# Substitutions in a nanobody against a YdhG-like protein

The nanobody covered a largely helical surface of a YdhG-like domain-containing protein from the Terrabacteria group, where aromatic side chains and a loop proline lay among glutamates and lysines.

Target sequence: METFEEFLETIENPDHREQTKKVLDWVSESYPELGQRIGWNQPMFTHHGTFILAFSTSKKHLAVSPEKAGIDYFADEIRKAGHDHSKMLVRFPWGKPVDYELLGKMIEFNIKDKAECTTFWRK

Starting nanobody: QLQLVESGGGLVQAGGSLRLSCTASGSANRMGWFRQGPGKEREFVAVITVYDGAAYYVDSVKGRFTISRDNAKNTLYLQMNSLKSEDTAVYYCAAKQASRIYNKRYWGKGTRVTVSS

Predicted structure:
Amino acid sequence: METFEEFLETIENPDHREQTKKVLDWVSESYPELGQRIGWNQPMFTHHGTFILAFSTSKKHLAVSPEKAGIDYFADEIRKAGHDHSKMLVRFPWGKPVDYELLGKMIEFNIKDKAECTTFWRK
Amino acid sequence: QLQLVESGGGLVQAGGSLRLSCTASGSANRMGWFRQGPGKEREFVAVITVYDGAAYYVDSVKGRFTISRDNAKNTLYLQMNSLKSEDTAVYYCAAKQASRIYNKRYWGKGTRVTVSS
């Protein structure tokens, strides 16, 4: 798997596929400075060779990862918004709105916090 | 509705400088410049995050172009130095307002920059 379109084609439910495409397009259009790649069969956004954000899907949700540090930094906002989350993921159930404000904050935080990062992942 | 009005385009010799301006009718979270050269797709040039002034550039213009903003005038600038023929394009101002439900990017009509040898 080499492209976001190939990833989208793996999503069987057409409503889930459409919503996922809208979110990926939103990131691309909002943050044109980010690069794109596939890692572990997941769409990933990068900045100067460092990881910024990735998406994955399940039958129940669209998940986003900003690394553990991004989850930790926004932990209070994630809880106040009522989002399901883990140490590495925030989950947006299908059929409910995606929190684009949170996505933007996580992206902008990682771009800035990782400005001096020389590796793909935080150390 | 956010309105964007560009100015400052023109004809300039290679190695020269030009400053583009874009006045916005309201506030935005991110503002930037894109360009479209002859027979090419529109490409990203530079963006600034309004709240902290952080700026990002396409690699081909780093060190030559500077994006900045005058908050009092609600005006975005692009200082273009060491211009090359490859910089010839229509330059578009863009602005983005973000919300949880509504996410819209606004475009100006563009200003033409021609770099002659």
């Amino acid at each position: 798997m080499e492209t976001f379109e190939e990833f989208l084609e793996t999503i069987e439910n057409p409503d889930h596929r459409e919503q996922t495409k809208k979110v990926l397009d939103w990131v691309s259009e909002s943050y044109p400075e980010l690069g794109q790649r596939i890692g572990w069969n997941q769409p990933m956004f990068t900045h100067h060779g460092t990881f910024i954000l990735a998406f994955s899907t399940s039958k129940k949700h669209l998940a986003v990862s900003p690394e553990k540090a991004g989850i930790d930094y926004f932990a209070d906002e994630i809880r106040k918004a009522g989002h399901d989350h883990s140490k590495m993921l925030v989950r947006f159930p299908w059929g409910k709105p995606v929190d684009y404000e949170l996505l933007g904050k996580m992206i902008e935080f990682n771009i800035k916090d990782k400005a001096e990062c020389t590796t793909f992942w935080r150390k | 509705q956010l309105q964007l009005v560009e100015s400052g385009g023109g004809l300039v010799q290679a190695g020269g400088s030009l400053r583009l301006s874009c006045t916005a009718s309201g506030s935005a979270n991110r503002m930037g410049w894109f360009r479209q050269g002859p027979g090419k797709e529109r490409e990203f040039v530079a963006v600034i995050t309004v709240y902290d002034g952080a700026a990002y550039y396409v690699d081909s213009v780093k060190g030559r172009f500077t994006i900045s903003r005058d908050n009092a005038k609600n005006t975005l600038y692009l200082q273009m130095n060491s211009l090359k023929s490859e910089d010839t394009a229509v330059y578009y101002c863009a602005a983005k307002q973000a919300s949880r439900i509504y996410n819209k990017r606004y475009w100006g009509k563009g200003t033409r920059v021609t770099v002659s040898s």

Numbering ran sequentially along each chain, without an antibody scheme. Structures and outcomes alike came from computational predictions of the complex and were not measured. Each candidate was made from, and compared with, the best design so far, called the reference.

## The CDR2 flank and the base of CDR3

The candidate carrying Y56->W ranked worse than the starting design. Binder Y56, beside CDR2, had rested against target E33, H47 and I111. With tryptophan, the nanobody could not be placed reliably, suggesting that the larger ring fitted this site poorly.

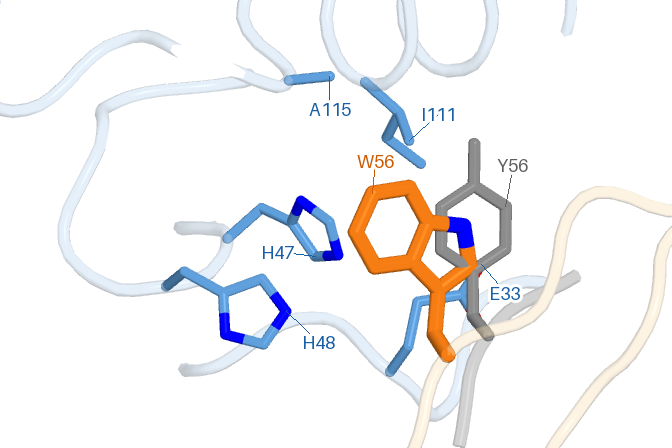
Y56->W near target E33, H47 and I111, with the old side chain gray, the new one orange and target residues blue. The close-ups each come from a single predicted structure, whose polar contacts are dashed; the text follows the consensus of the predictions, so the two can differ.

K96->I improved predicted binding and became the reference. Both side chains, at the base of CDR3, lay against target S30, but isoleucine may have done so without the cost of partly burying a charge. Elsewhere, binder S99 gained a backbone hydrogen bond with target E101, while binder N103 lost its hydrogen bond to target W26.

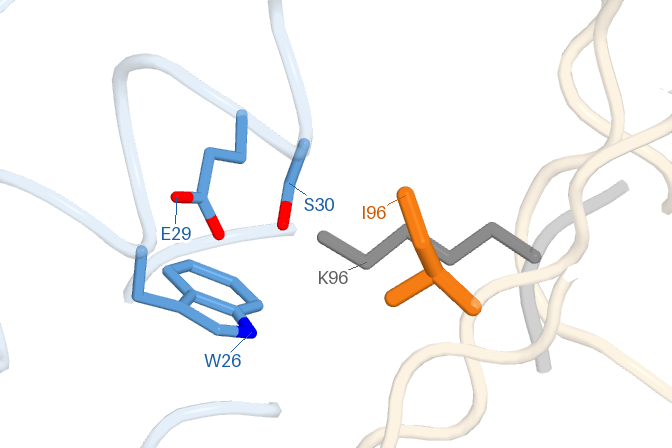
K96->I beside target W26, E29 and S30.

## Around the target's proline loop

Together, R30->H and I96->E made predicted binding far weaker. Binder R30, in CDR1, had hydrogen-bonded to the backbone of target S30, packed against Y31 and formed salt bridges with E33 and E108. Histidine is shorter and mostly neutral, and glutamate put a charge where binder I96 had met target S30. No reliable pose emerged, and either substitution could have been responsible.

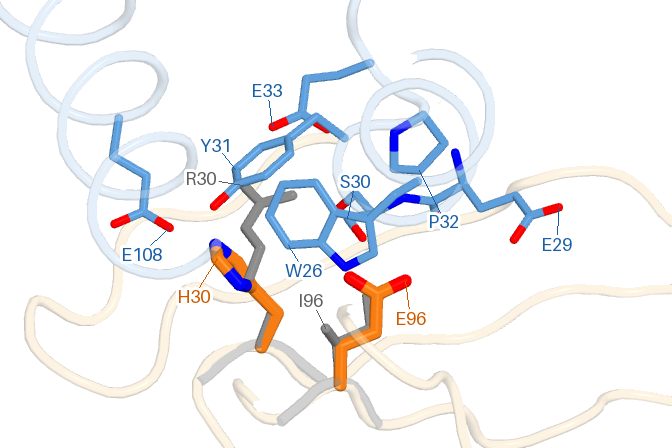
R30->H and I96->E laid onto the reference pose, near target S30, Y31, E33 and E108.

Y56->D reduced predicted binding. Aspartate hydrogen-bonded to target H47 and still touched E33, but gave up the tyrosine's packing against target H47 and I111. That loss, and a negative charge close to E33, probably outweighed the new bond.

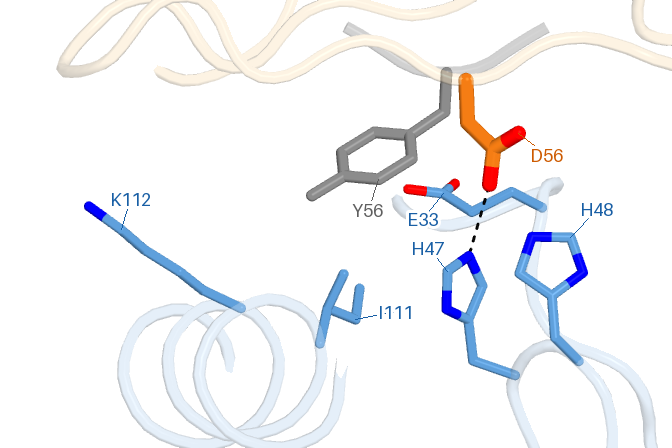
Y56->D among target E33, H47 and I111.

## CDR3 and the target helices

With A98->V and N103->L, predicted binding was essentially unchanged, and the reference was retained. Binder residue 98 moved from target Y100 to W26, while residue 103 kept target W26 and exchanged Y100 for S30. Neighboring contacts were both gained and lost, so the added hydrophobic bulk appeared to rearrange the interface without net benefit.

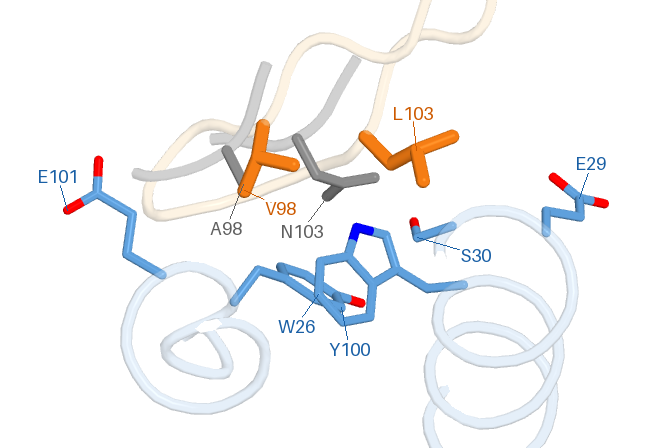
A98->V and N103->L near target W26, S30 and Y100.

I101->G ranked better and was carried forward. Isoleucine had packed against target P97, whereas glycine only grazed target Y100. The pose shifted: binder V47 met target P32 and E33, and binder D59 hydrogen-bonded to target H48, while several CDR3 contacts disappeared, including that of I96 with target S30. Removing the bulky side chain may have let the framework settle against the target.

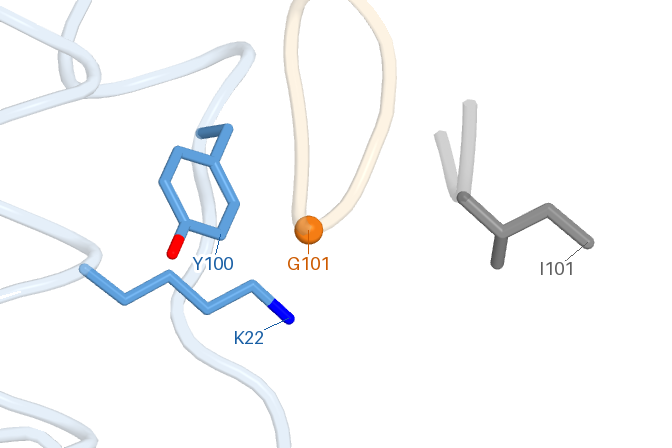
I101->G near target K22 and Y100, with the old binder laid onto the new pose.

## Polar and aromatic contacts along the helix and loop

The pair R30->Y and R105->E ranked far worse. Binder R30 had engaged target S30, Y31 and E33, while R105 in CDR3 had lain against target E29 and hydrogen-bonded to its backbone. The candidate had no dependable pose. Removing two positive charges and adding a negative one plausibly clashed with this acidic surface, although the two effects were not separated.

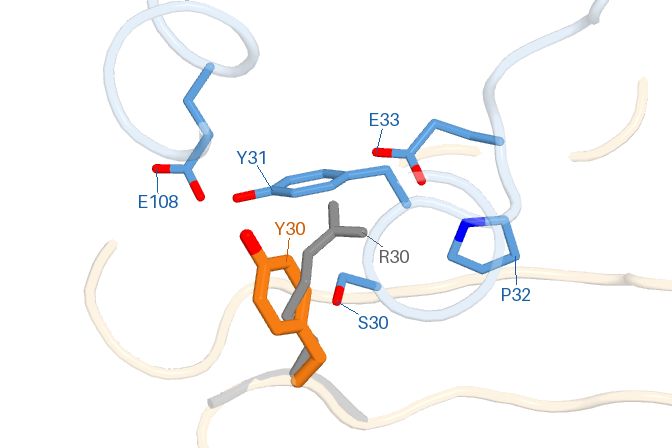
R30->Y laid onto the reference pose, beside target S30, Y31 and E33.

N103->F left predicted binding about the same and was not adopted. Asparagine had hydrogen-bonded to target S30 and the W26 backbone; phenylalanine instead packed against target K22, W26 and Y100. The pose shifted, adding CDR3 contacts but losing those of binder V47 and D59, an apparently even trade.

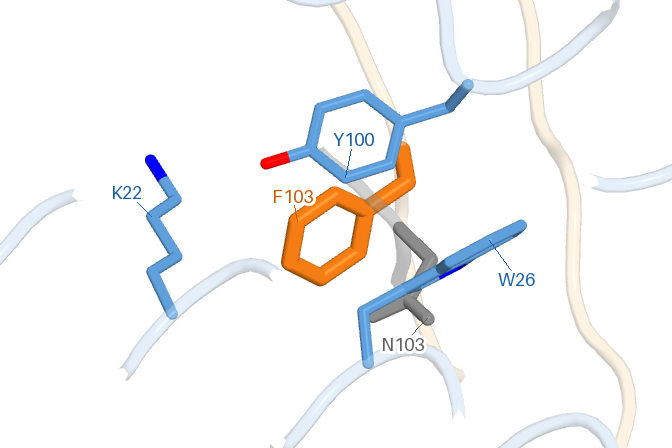
N103->F near target K22, W26 and Y100, with the old binder laid onto the new pose.

Combining Y56->F with Y102->K gave weaker predicted binding. Phenylalanine lacked the hydroxyl but preserved the packing against target E33, H47 and I111. In CDR3, Y102 had made a backbone hydrogen bond to target W26, which lysine scarcely reached. That loss offered a possible explanation, but neither substitution was examined alone.

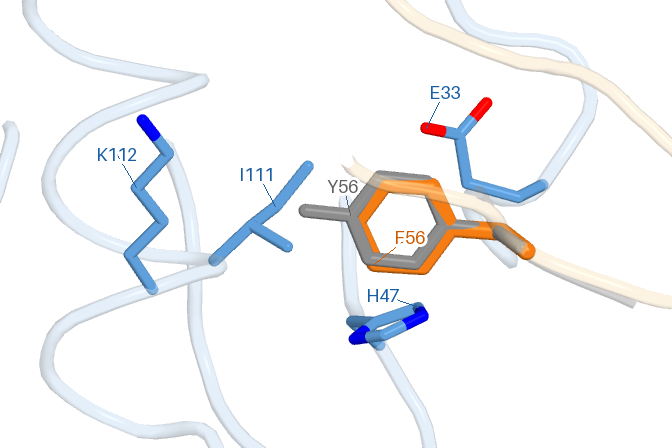
Y56->F against target E33, H47 and I111.

## Packing along CDR3

I96->S greatly reduced predicted binding. Isoleucine had rested on target P32 in the reference, whereas serine made no persistent target contact. Binder V47 also lost target P32 and E33, and binder Y102 lost its bond to target W26. Hydrophobic packing at position 96 therefore seemed to support the surrounding interface.

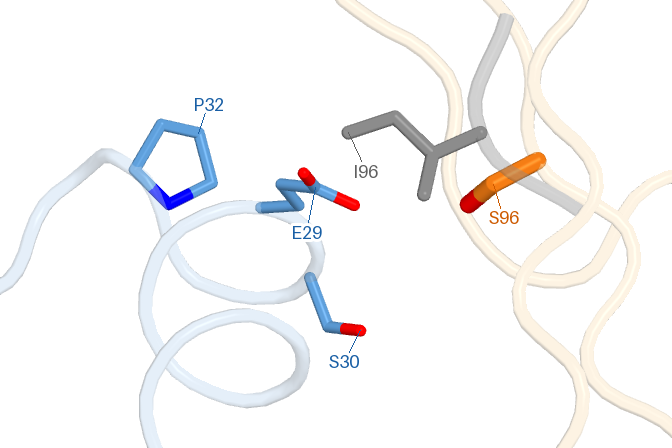
I96->S beside target E29, S30 and P32.

With A98->I, predicted binding was stronger, and this candidate became the reference. Alanine had touched only target W26, while isoleucine reached both W26 and S30. The larger nonpolar side chain probably filled the space along the helix more completely.

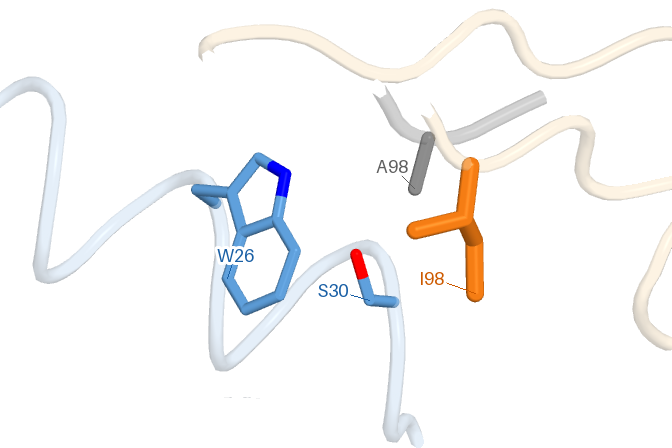
A98->I against target W26 and S30.

S99->Y together with N103->A ranked better, and both were kept. Binder residue 99 retained its backbone hydrogen bond to target W26, with no new contact evident for the ring. Alanine gave up the asparagine's bonds to target W26 and S30 and sat against E29, while binder R105 gained a hydrogen bond to the backbone of target S28. The smaller residue may have let R105 approach the helix, but the gain could be assigned only to the pair.

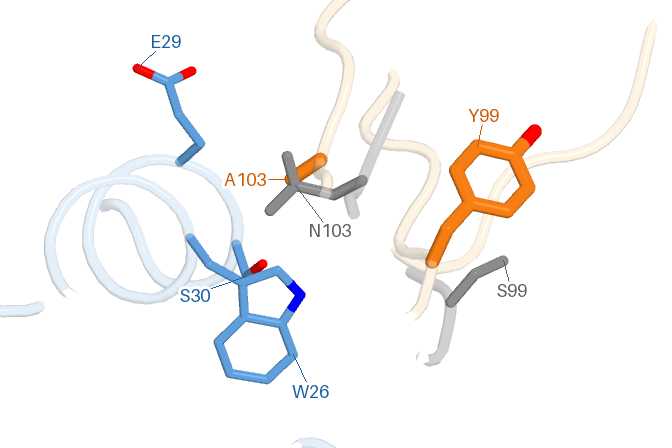
S99->Y and N103->A near target W26, E29 and S30.

## CDR1 and the outer part of CDR3

R30->I ranked far worse than the reference. Arginine had bonded to the backbone of target S30, packed against Y31 and paired with E33; with isoleucine, the complex had no trustworthy arrangement. This single substitution isolated the importance of binder R30, probably because a short hydrocarbon could replace neither its charge nor its hydrogen bonding.

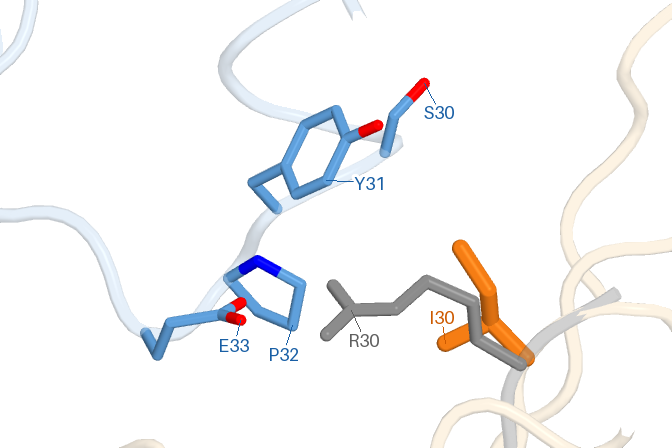
R30->I laid onto the reference pose, near target S30, Y31, P32 and E33.

After G101->D, predicted binding was effectively unchanged, so glycine stayed. Glycine had only brushed target K22, W26 and Y100, whereas aspartate packed against K22 and Y100 and formed a salt bridge with K22. Such a bridge at an interface edge may barely repay the cost of displacing water.

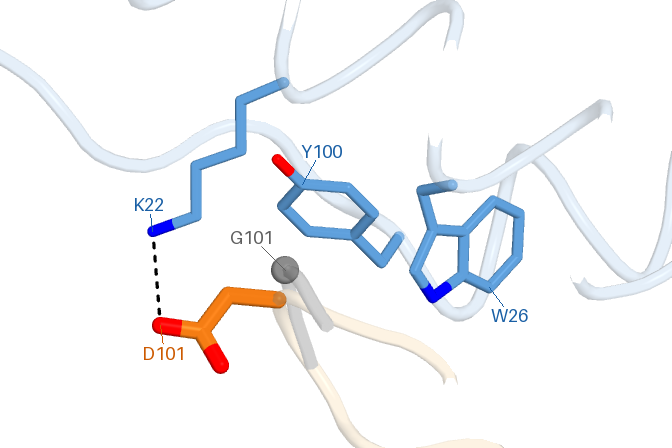
G101->D near target K22, W26 and Y100.

A103->R weakened predicted binding. Arginine kept the alanine's contact with target E29, added a salt bridge to it and reached target W26. However, binder V47 lost target P32, and binder Y99 and R105 lost their hydrogen bonds to target W26 and S28, respectively. Accommodating arginine apparently disturbed more than it contributed.

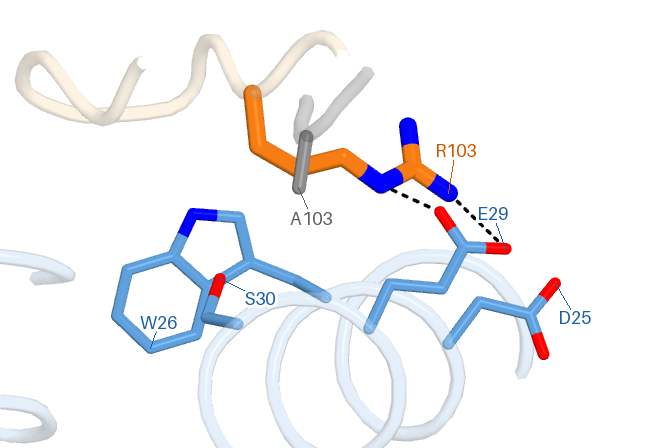
A103->R beside target D25, W26, E29 and S30.

The G101->S candidate ranked about level with the reference and was not retained. Serine rested against target Y100, which glycine had only skimmed, but this peripheral contact seemed to add little.

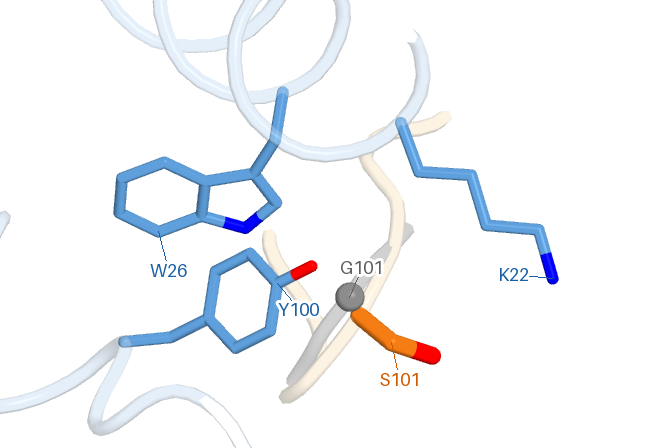
G101->S near target K22, W26 and Y100.

## The whole interface

The best design carried K96->I, A98->I, S99->Y, I101->G and N103->A. It ranked far better than the start, and its interface was predicted with confidence.

Final nanobody: QLQLVESGGGLVQAGGSLRLSCTASGSANRMGWFRQGPGKEREFVAVITVYDGAAYYVDSVKGRFTISRDNAKNTLYLQMNSLKSEDTAVYYCAAIQIYRGYAKRYWGKGTRVTVSS

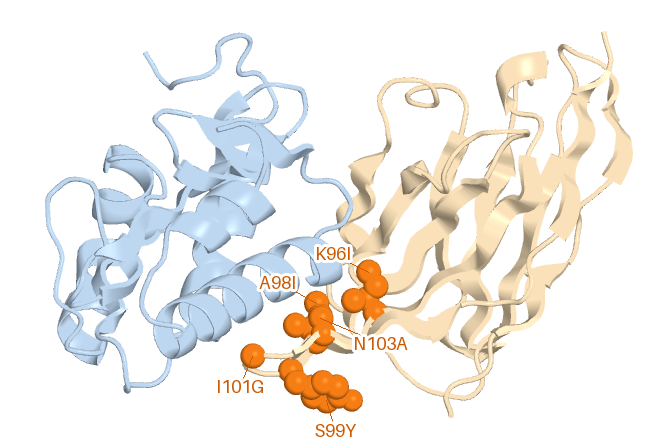
The final complex, with the target pale blue, the binder pale orange and side chains differing from the start as orange spheres.

The predictions favored a binder anchored on target W26 through E33. They called for arginine at binder position 30 to engage target S30, Y31 and E33, and tyrosine at 56 to cover target E33, H47 and I111. Isoleucine suited binder positions 96 and 98, against target P32 and against W26 and S30, respectively. Binder F34, F44 and V47 surrounded target P32, while binder Y51, D52 and D59 made polar contacts with target E108, K112 and H48, although none of these positions was varied.

In CDR3, glycine or a small polar residue was preferred to isoleucine at 101, and Y99 with A103 was favored as a pair. Binder R105 held target S28 and E29 but was never changed alone. The predictions argued against replacing binder R30, and against tryptophan or aspartate at 56, lysine or serine at 96, arginine at 103, and F56 combined with K102. Close nonpolar packing that preserved the surrounding contacts fared better than added salt bridges.